Biochemist: The target is a DUF4303 domain-containing protein from Streptomyces: MGIHEAADDVLRRCASASFSEAADLYVALSLGRLYWPETRLVNGAVFLALNPGDAEEIERRVAAWNESGAMTWSQFVDSFNAFDIRYLFAQWPGYPEALEEAEMFLAQLLLEAWTAKLRSDFPDRAFSVELDDDIESDGPRILVRQTRIGQ

The starting minibinder is: MTRKEKILELLKSAYAFDETFLEKLEENKAKATDPETKEDYQIAIINMQIVLQVIQRPINKLS

Folding the sequences together gives this model.
């Protein structure tokens, strides 16, 4: 059983128990998933699965993808691997009102962490993990791109 | 304080907090009497050890 599967089993049980009695387990496992996310190789592309259930959703979305849609495969992969930092904390219990400086600090840490995770899981592939300064986004966004696979 | 020094201070504070959190997880594992609960804490301890390793890398780079 992989580290993420074991952690997800505990997280599911924490959701059915009193949160106050399992808060330490929940926080520890949630931090692990954020700083050391599950990666999944699907149809030749690597995806980050940040939350429990995301890997299954990725597989469903990839199975339903076809070229007649609005996106190329590369665009579809990139859109899935774009992460708004402010949005990442919307679901954490007790998340304080985020300050822009704190969000940028976390984004810088995640750039380092996610780069390391991708190198660990896929040492023979090239990735870029970058902050996106697109004026359309609400706060910092991290874009994970990969060198075209098979190109 | 320079930007680099401020970032380093924040990283060290996060590391120290998470290290204290790891110690609490180990304490709670030791207190647990149920083998399944002990295993849950072991899984959480492994995850926090990974989190500490992740934070340590930029600390080393900036030190």
């Amino acid at each position: 059983m992989g580290i993420h599967e074991a952690a997800d089993d505990v997280l599911r049980r924490c959701a059915s128990a009193s949160f106050s009695e399992a808060a330490d387990l929940y926080v520890a496992l949630s931090l692990g998933r954020l700083y050391w996310p599950e990666t999944r190789l699907v149809n030749g592309a690597v995806f980050l699965a940040l939350n429990p259930g995301d890997a299954e959703e990725i597989e469903r979305r990839v199975a339903a993808w076809n070229e007649s849609g609005a996106m190329t495969w590369s665009q579809f992969v990139d859109s899935f691997n774009a992460f708004d930092i402010r949005y990442l904390f919307a679901q954490w219990p007790g998340y304080p009102e985020a300050l822009e400086e704190a969000e940028m600090f976390l984004a810088q840490l995640l750039l380092e962490a996610w780069t390391a995770k991708l190198r660990s899981d896929f040492p023979d592939r090239a990735f870029s993990v970058e902050l996106d300064d697109d004026i359309e986004s609400d706060g910092p966004r991290i874009l994970v791109r990969q060198t075209r696979i098979g190109q | 304080m320079t930007r680099k020094e401020k970032i380093l201070e924040l990283l060290k504070s996060a590391y120290a907090f998470d290290e204290t959190f790891l110690e609490k997880l180990e304490e709670n594992k030791a207190k647990a009497t149920d083998p399944e609960t002990k295993e849950d804490y072991q899984i959480a301890i492994i995850n926090m050890q990974i989190v500490l390793q992740v934070i340590q890398r930029p600390i080393n780079k900036l030190s």

Structural biologist: Every structure and outcome here is a computed prediction, untested by experiment.

Biochemist: True or false: L11F, N47F and I55T together would boost the binder's affinity.

Structural biologist: True, predicted affinity rises sharply, and this becomes the baseline. In the binder's second helix, Asn47 touches only target Leu29, whereas Phe47 also reaches Ile3, His4, Ala7, Gly32 and Trp36, a largely nonpolar patch that plausibly suits an aromatic ring. In the first helix, Phe11 trades target Phe105 for Gln108 and Leu109. Thr55 only grazes target Tyr35, where isoleucine packed. The three replacements share the credit.

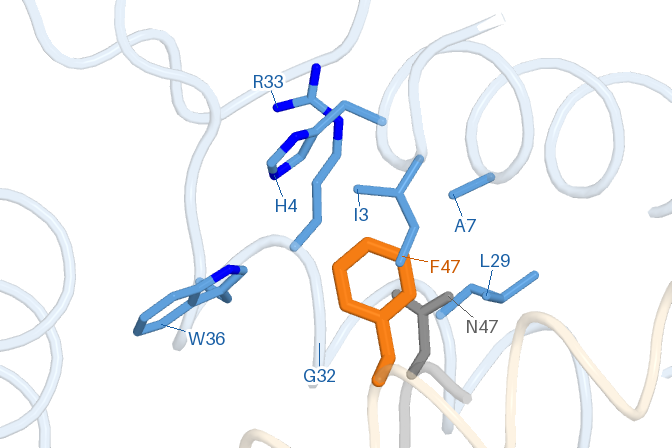
N47F is shown near target Ile3, Leu29 and Trp36, with the old side chain gray, the new one orange and target residues blue. These views use one predicted model apiece and draw its polar contacts as dashes; some don't hold up in repeat predictions, and the text doesn't count them.

Biochemist: Would the K24R variant outcompete the baseline?

Structural biologist: Plausibly not; they look evenly matched, so the baseline stays. Both side chains are positively charged, and neither makes lasting target contact from this first-helix position.

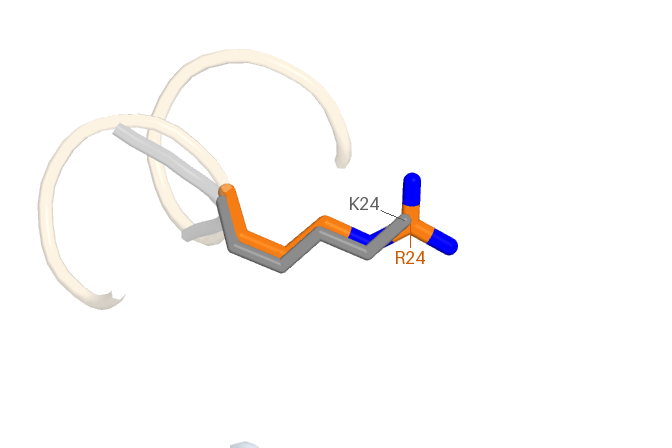
K24R is shown with no target residue close enough to draw.

Biochemist: With L62W, does the binder become less sticky toward the target?

Structural biologist: No, it is predicted to be about equally sticky, and we keep leucine. Near the binder's C-terminus, Leu62 has no stable contact, and tryptophan merely brushes target Gln108 and Glu112. Binder Phe11 gains target Phe105, but binder Arg57 nears the like-charged target Arg119.

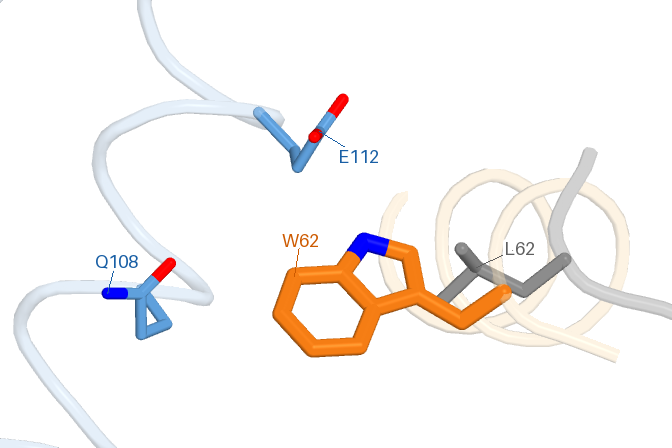
L62W is shown beside target Gln108 and Glu112.

Biochemist: How does F21I with P58Y and K61N compare with the baseline in affinity?

Structural biologist: It falls short in the prediction and is dropped. The binder's first-helix Phe21 rests on target Asp24, Val27 and Ala28, while the smaller isoleucine hardly reaches the surface. Tyr58 meets target Glu112 as proline did, but neutral Asn61 gives up lysine's salt bridge to that glutamate. Either loss could matter.

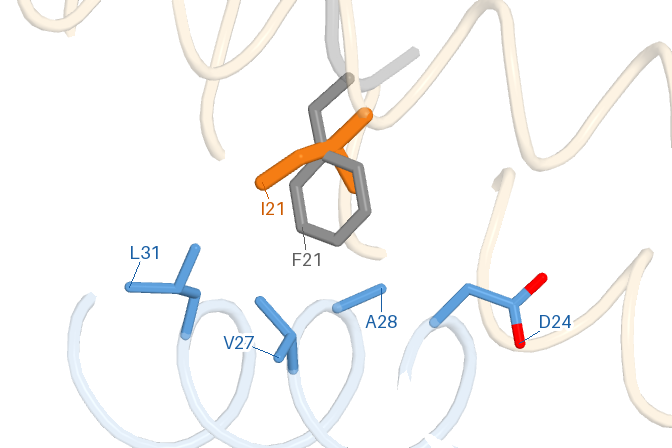
F21I is shown with target Asp24, Val27, Ala28 and Leu31.

Biochemist: True or false: combining F21M, M48S and K61I would raise affinity.

Structural biologist: False; computed affinity stays about level, and the baseline stands. Flexible Met21 retains target Val27 and Ala28, Ser48 loses methionine's packing on Ala28 and Leu31, and Ile61 loses the salt bridge. Meanwhile binder Leu10 and Phe17 pick up target Leu109 and Leu31, respectively, perhaps compensating. Neither Met48 nor Lys61 seems indispensable.

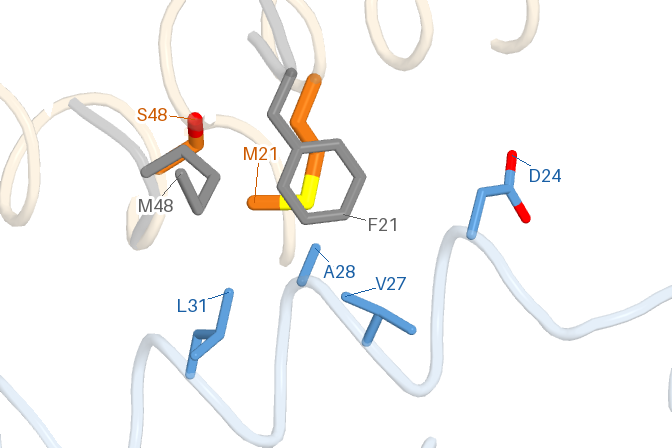
F21M and M48S are shown with target Asp24, Val27, Ala28 and Leu31.

Biochemist: Would N60D beat the baseline for the target?

Structural biologist: Probably not; the models are about even, so asparagine stays. The replacement adds negative charge late in the second helix, where neither side chain steadily engages the target.

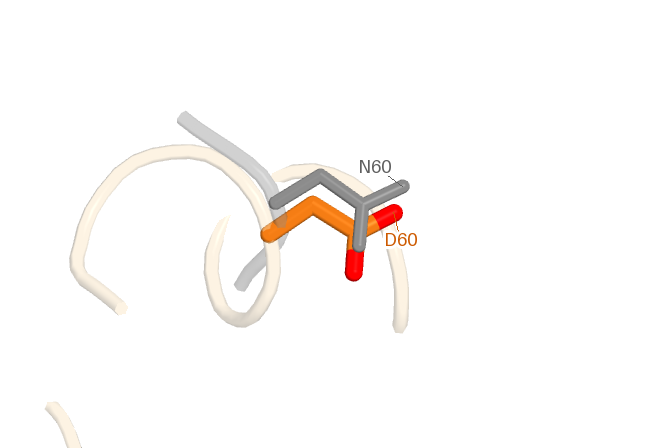
N60D is shown without any target residue in drawing range.

Biochemist: Does F21Y make the binder less sticky?

Structural biologist: Yes, it is predicted to be less sticky, so phenylalanine stays. Tyrosine keeps the ring's three contacts and adds a hydrogen bond to the backbone of target Asp24, but binder Leu25 loses its packing there. The bond may not repay that loss and the cost of taking a hydroxyl out of water.

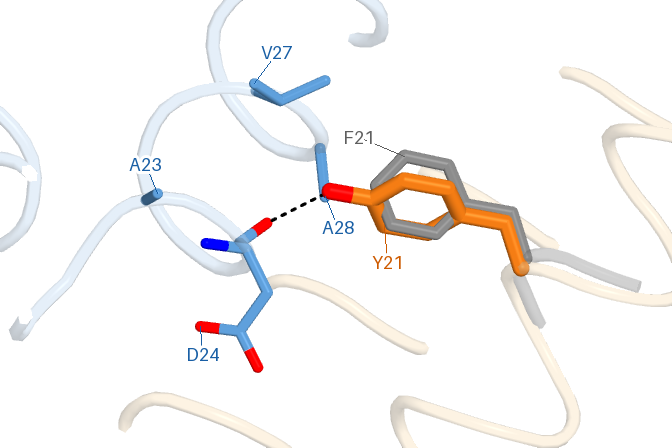
F21Y is shown against target Asp24, Val27 and Ala28.

Biochemist: Where does F11Y with I43A stand against the baseline?

Structural biologist: Far below it in predicted affinity, and we discard it. Tyr11 keeps target Leu109 and exchanges Gln108 for Phe105. In the second helix, Ile43 covers target Ala6 and Ala7, whereas alanine only skims Ile3 and Leu29. Lost nonpolar packing is a reasonable suspect, though the added hydroxyl could also contribute.

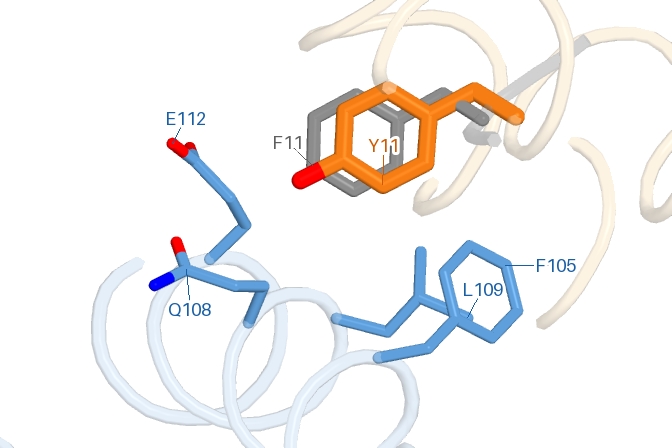
F11Y is shown among target Phe105, Gln108, Leu109 and Glu112.

Biochemist: True or false: L10M with F21Y would strengthen binding.

Structural biologist: False; modelled affinity goes down, and neither is kept. Met10 lies against target Phe105 just as leucine does. Tyr21 again bonds to the backbone of target Asp24, while binder Met48 loses target Leu31. Since F21Y alone also does worse, methionine need not be responsible.

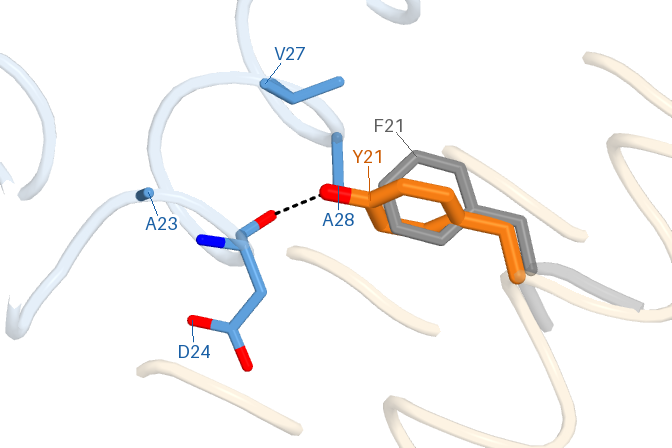
F21Y is shown alongside target Ala23, Asp24, Val27 and Ala28.

Biochemist: Would a variant with I50N, V54W and P58T outcompete the baseline?

Structural biologist: No, it is expected to lose badly and is set aside. In the baseline, binder Ile50 and Val54 both touch target Trp36, Val54 also meets Ala113, and Pro58 meets Glu112. The variant has no reliable placement, so its contacts are unknown. A polar asparagine may spoil that nonpolar packing, or tryptophan may crowd it.

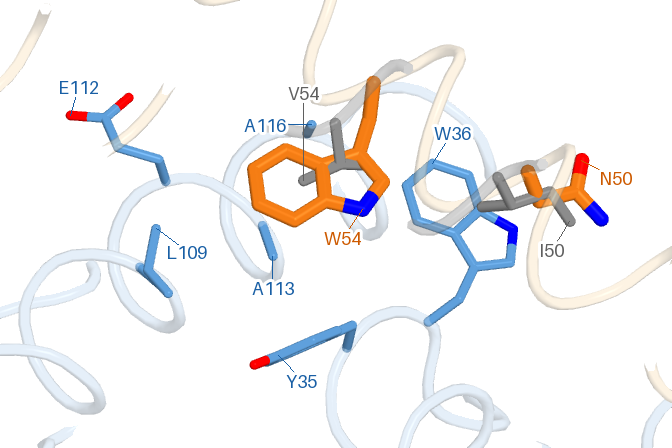
V54W and I50N are shown near target Tyr35, Trp36 and Ala113.

Biochemist: Does the binder lose stickiness with M48Y?

Structural biologist: Yes, the prediction is weaker binding, so methionine remains. Both side chains pack against target Ala28 and Leu31, so the contacts don't explain the drop. With serine tolerated in an earlier combination, a large, rigid ring may simply fit poorly.

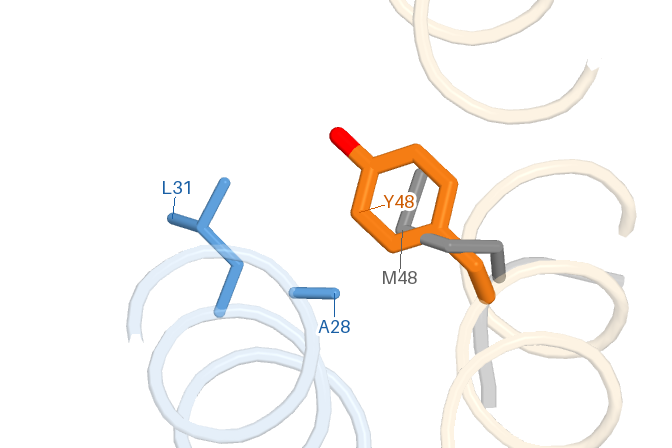
M48Y is shown next to target Ala28 and Leu31.

Biochemist: How does affinity compare with F21Y, Y41Q and F47N together?

Structural biologist: It is predicted to fall far short, leaving the baseline in place. The binder gives up Phe47's broad packing and Tyr41, which hydrogen-bonds to target Asp24 and rests on Asp24 and Leu25. It also carries the unfavorable Tyr21. No trustworthy complex emerges; losing two interface rings probably hurts, but their effects cannot be separated.

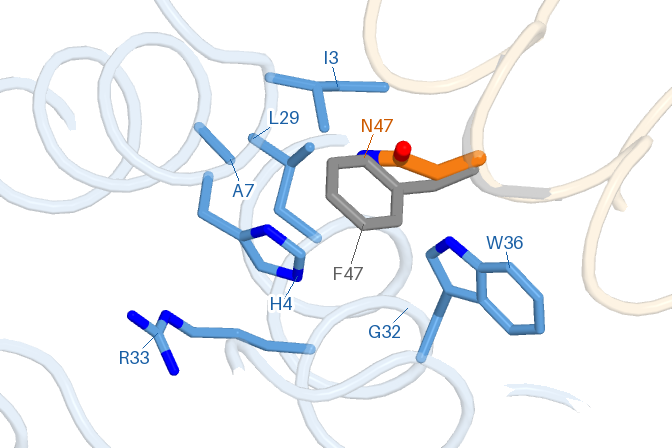
F47N is shown near target Ile3, Leu29 and Trp36, with the variant laid onto the earlier design's pose.

Biochemist: True or false: D40P would boost affinity.

Structural biologist: False; predicted affinity plunges, and aspartate stays. Proline preserves packing on target Val10 and Leu25 but cannot form Asp40's salt bridge to target Arg13. Binder Glu36 also loses its bridge to that arginine, and binder Tyr41 its hydrogen bond to target Asp24. Proline lacks a backbone NH, so it may distort the second helix as well as removing the charge.

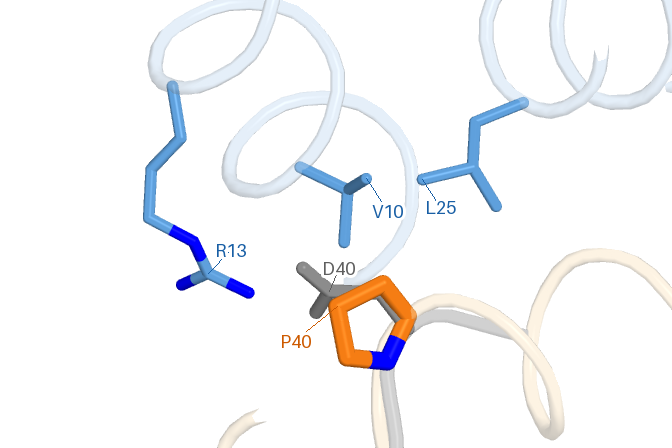
D40P is shown with target Val10, Arg13 and Leu25.

Biochemist: Would L10I with F11E win out over the baseline?

Structural biologist: No, it would plausibly lose, and it is not kept. Ile10 still touches target Phe105. Glu11 also settles on Phe105, giving up the ring's contacts with target Gln108 and Leu109, although binder Thr55 gains target Tyr35 and Leu109. A carboxylate probably suits this greasy surface poorly, but neither replacement is tested alone.

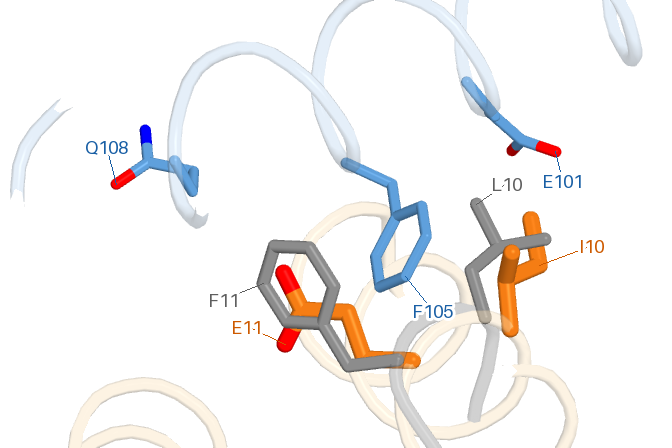
F11E and L10I are shown near target Glu101, Phe105 and Gln108, with the old binder laid onto the new pose.

Biochemist: With T37L and V51I, does the binder become less sticky?

Structural biologist: No, it is predicted to become stickier, and both enter the baseline. Thr37 has no steady partner, and leucine just grazes target Leu25. Ile51, a carbon larger than valine, keeps target Tyr35 and adds Leu31, which binder Met48 relinquishes. Binder Ile7 also gains target Gln108. Fuller nonpolar packing may explain the gain, with either replacement contributing.

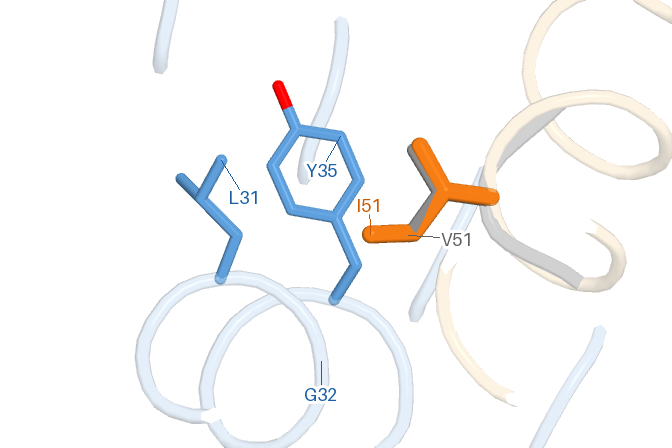
V51I is shown beside target Leu31, Gly32 and Tyr35.

Biochemist: How does P58V compare with that baseline?

Structural biologist: It outperforms it in predicted affinity and is kept. Valine retains proline's contact with target Glu112 and adds Leu109. It also restores a backbone NH, which may steady the helix. Elsewhere, binder Phe11 and Ala14 gain target Phe105, and Ile43 gains Leu29, while the binder loses contacts with target His4, Trp36 and Gln108 from Phe47, Val54 and Ile7, respectively.

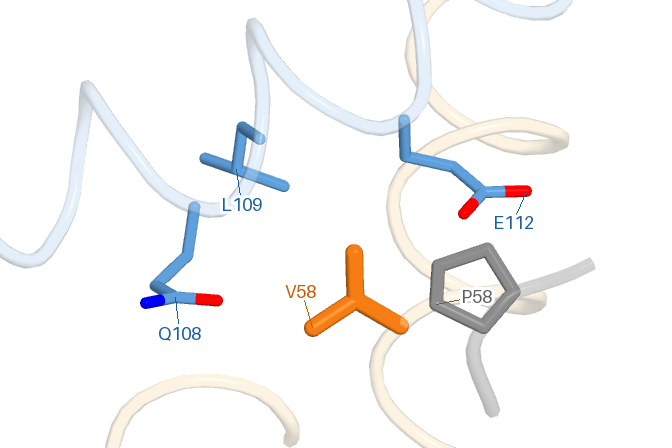
P58V is shown with target Gln108, Leu109 and Glu112.

Biochemist: Which design is best overall?

Structural biologist: The one carrying L11F, T37L, N47F, V51I, I55T and P58V, with a confidently modelled interface and far stronger predicted binding than the start: MTRKEKILELFKSAYAFDETFLEKLEENKAKATDPELKEDYQIAIIFMQIILQVTQRVINKLS

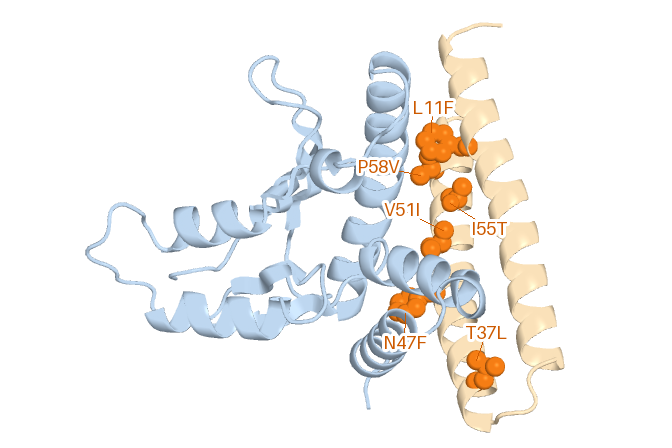
The final complex shows the target in pale blue, the binder in pale orange and side chains changed from the start as orange spheres.

Biochemist: What does this target want from a binder?

Structural biologist: The predictions favor a largely nonpolar face across two helices. On the first, Phe11 covers target Phe105 and Leu109, and Phe21 covers Val27 and Ala28. On the second, Phe47 spans the patch around target Leu29 and Trp36, flanked by aliphatic Ile43, Ile50, Ile51, Val54 and Val58. Polar anchors complete the interface: binder Asp40 pairs with target Arg13, and binder Tyr41 with target Asp24.

They disfavor proline at binder position 40 and tyrosine at 21 or 48. Less certainly, since those replacements come in groups, avoid shrinking 43, enlarging 54 to tryptophan, or putting polar side chains at 11, 47 or 50. The replacements tried at binder positions 24, 60 and 62, which scarcely meet the target, make little predicted difference.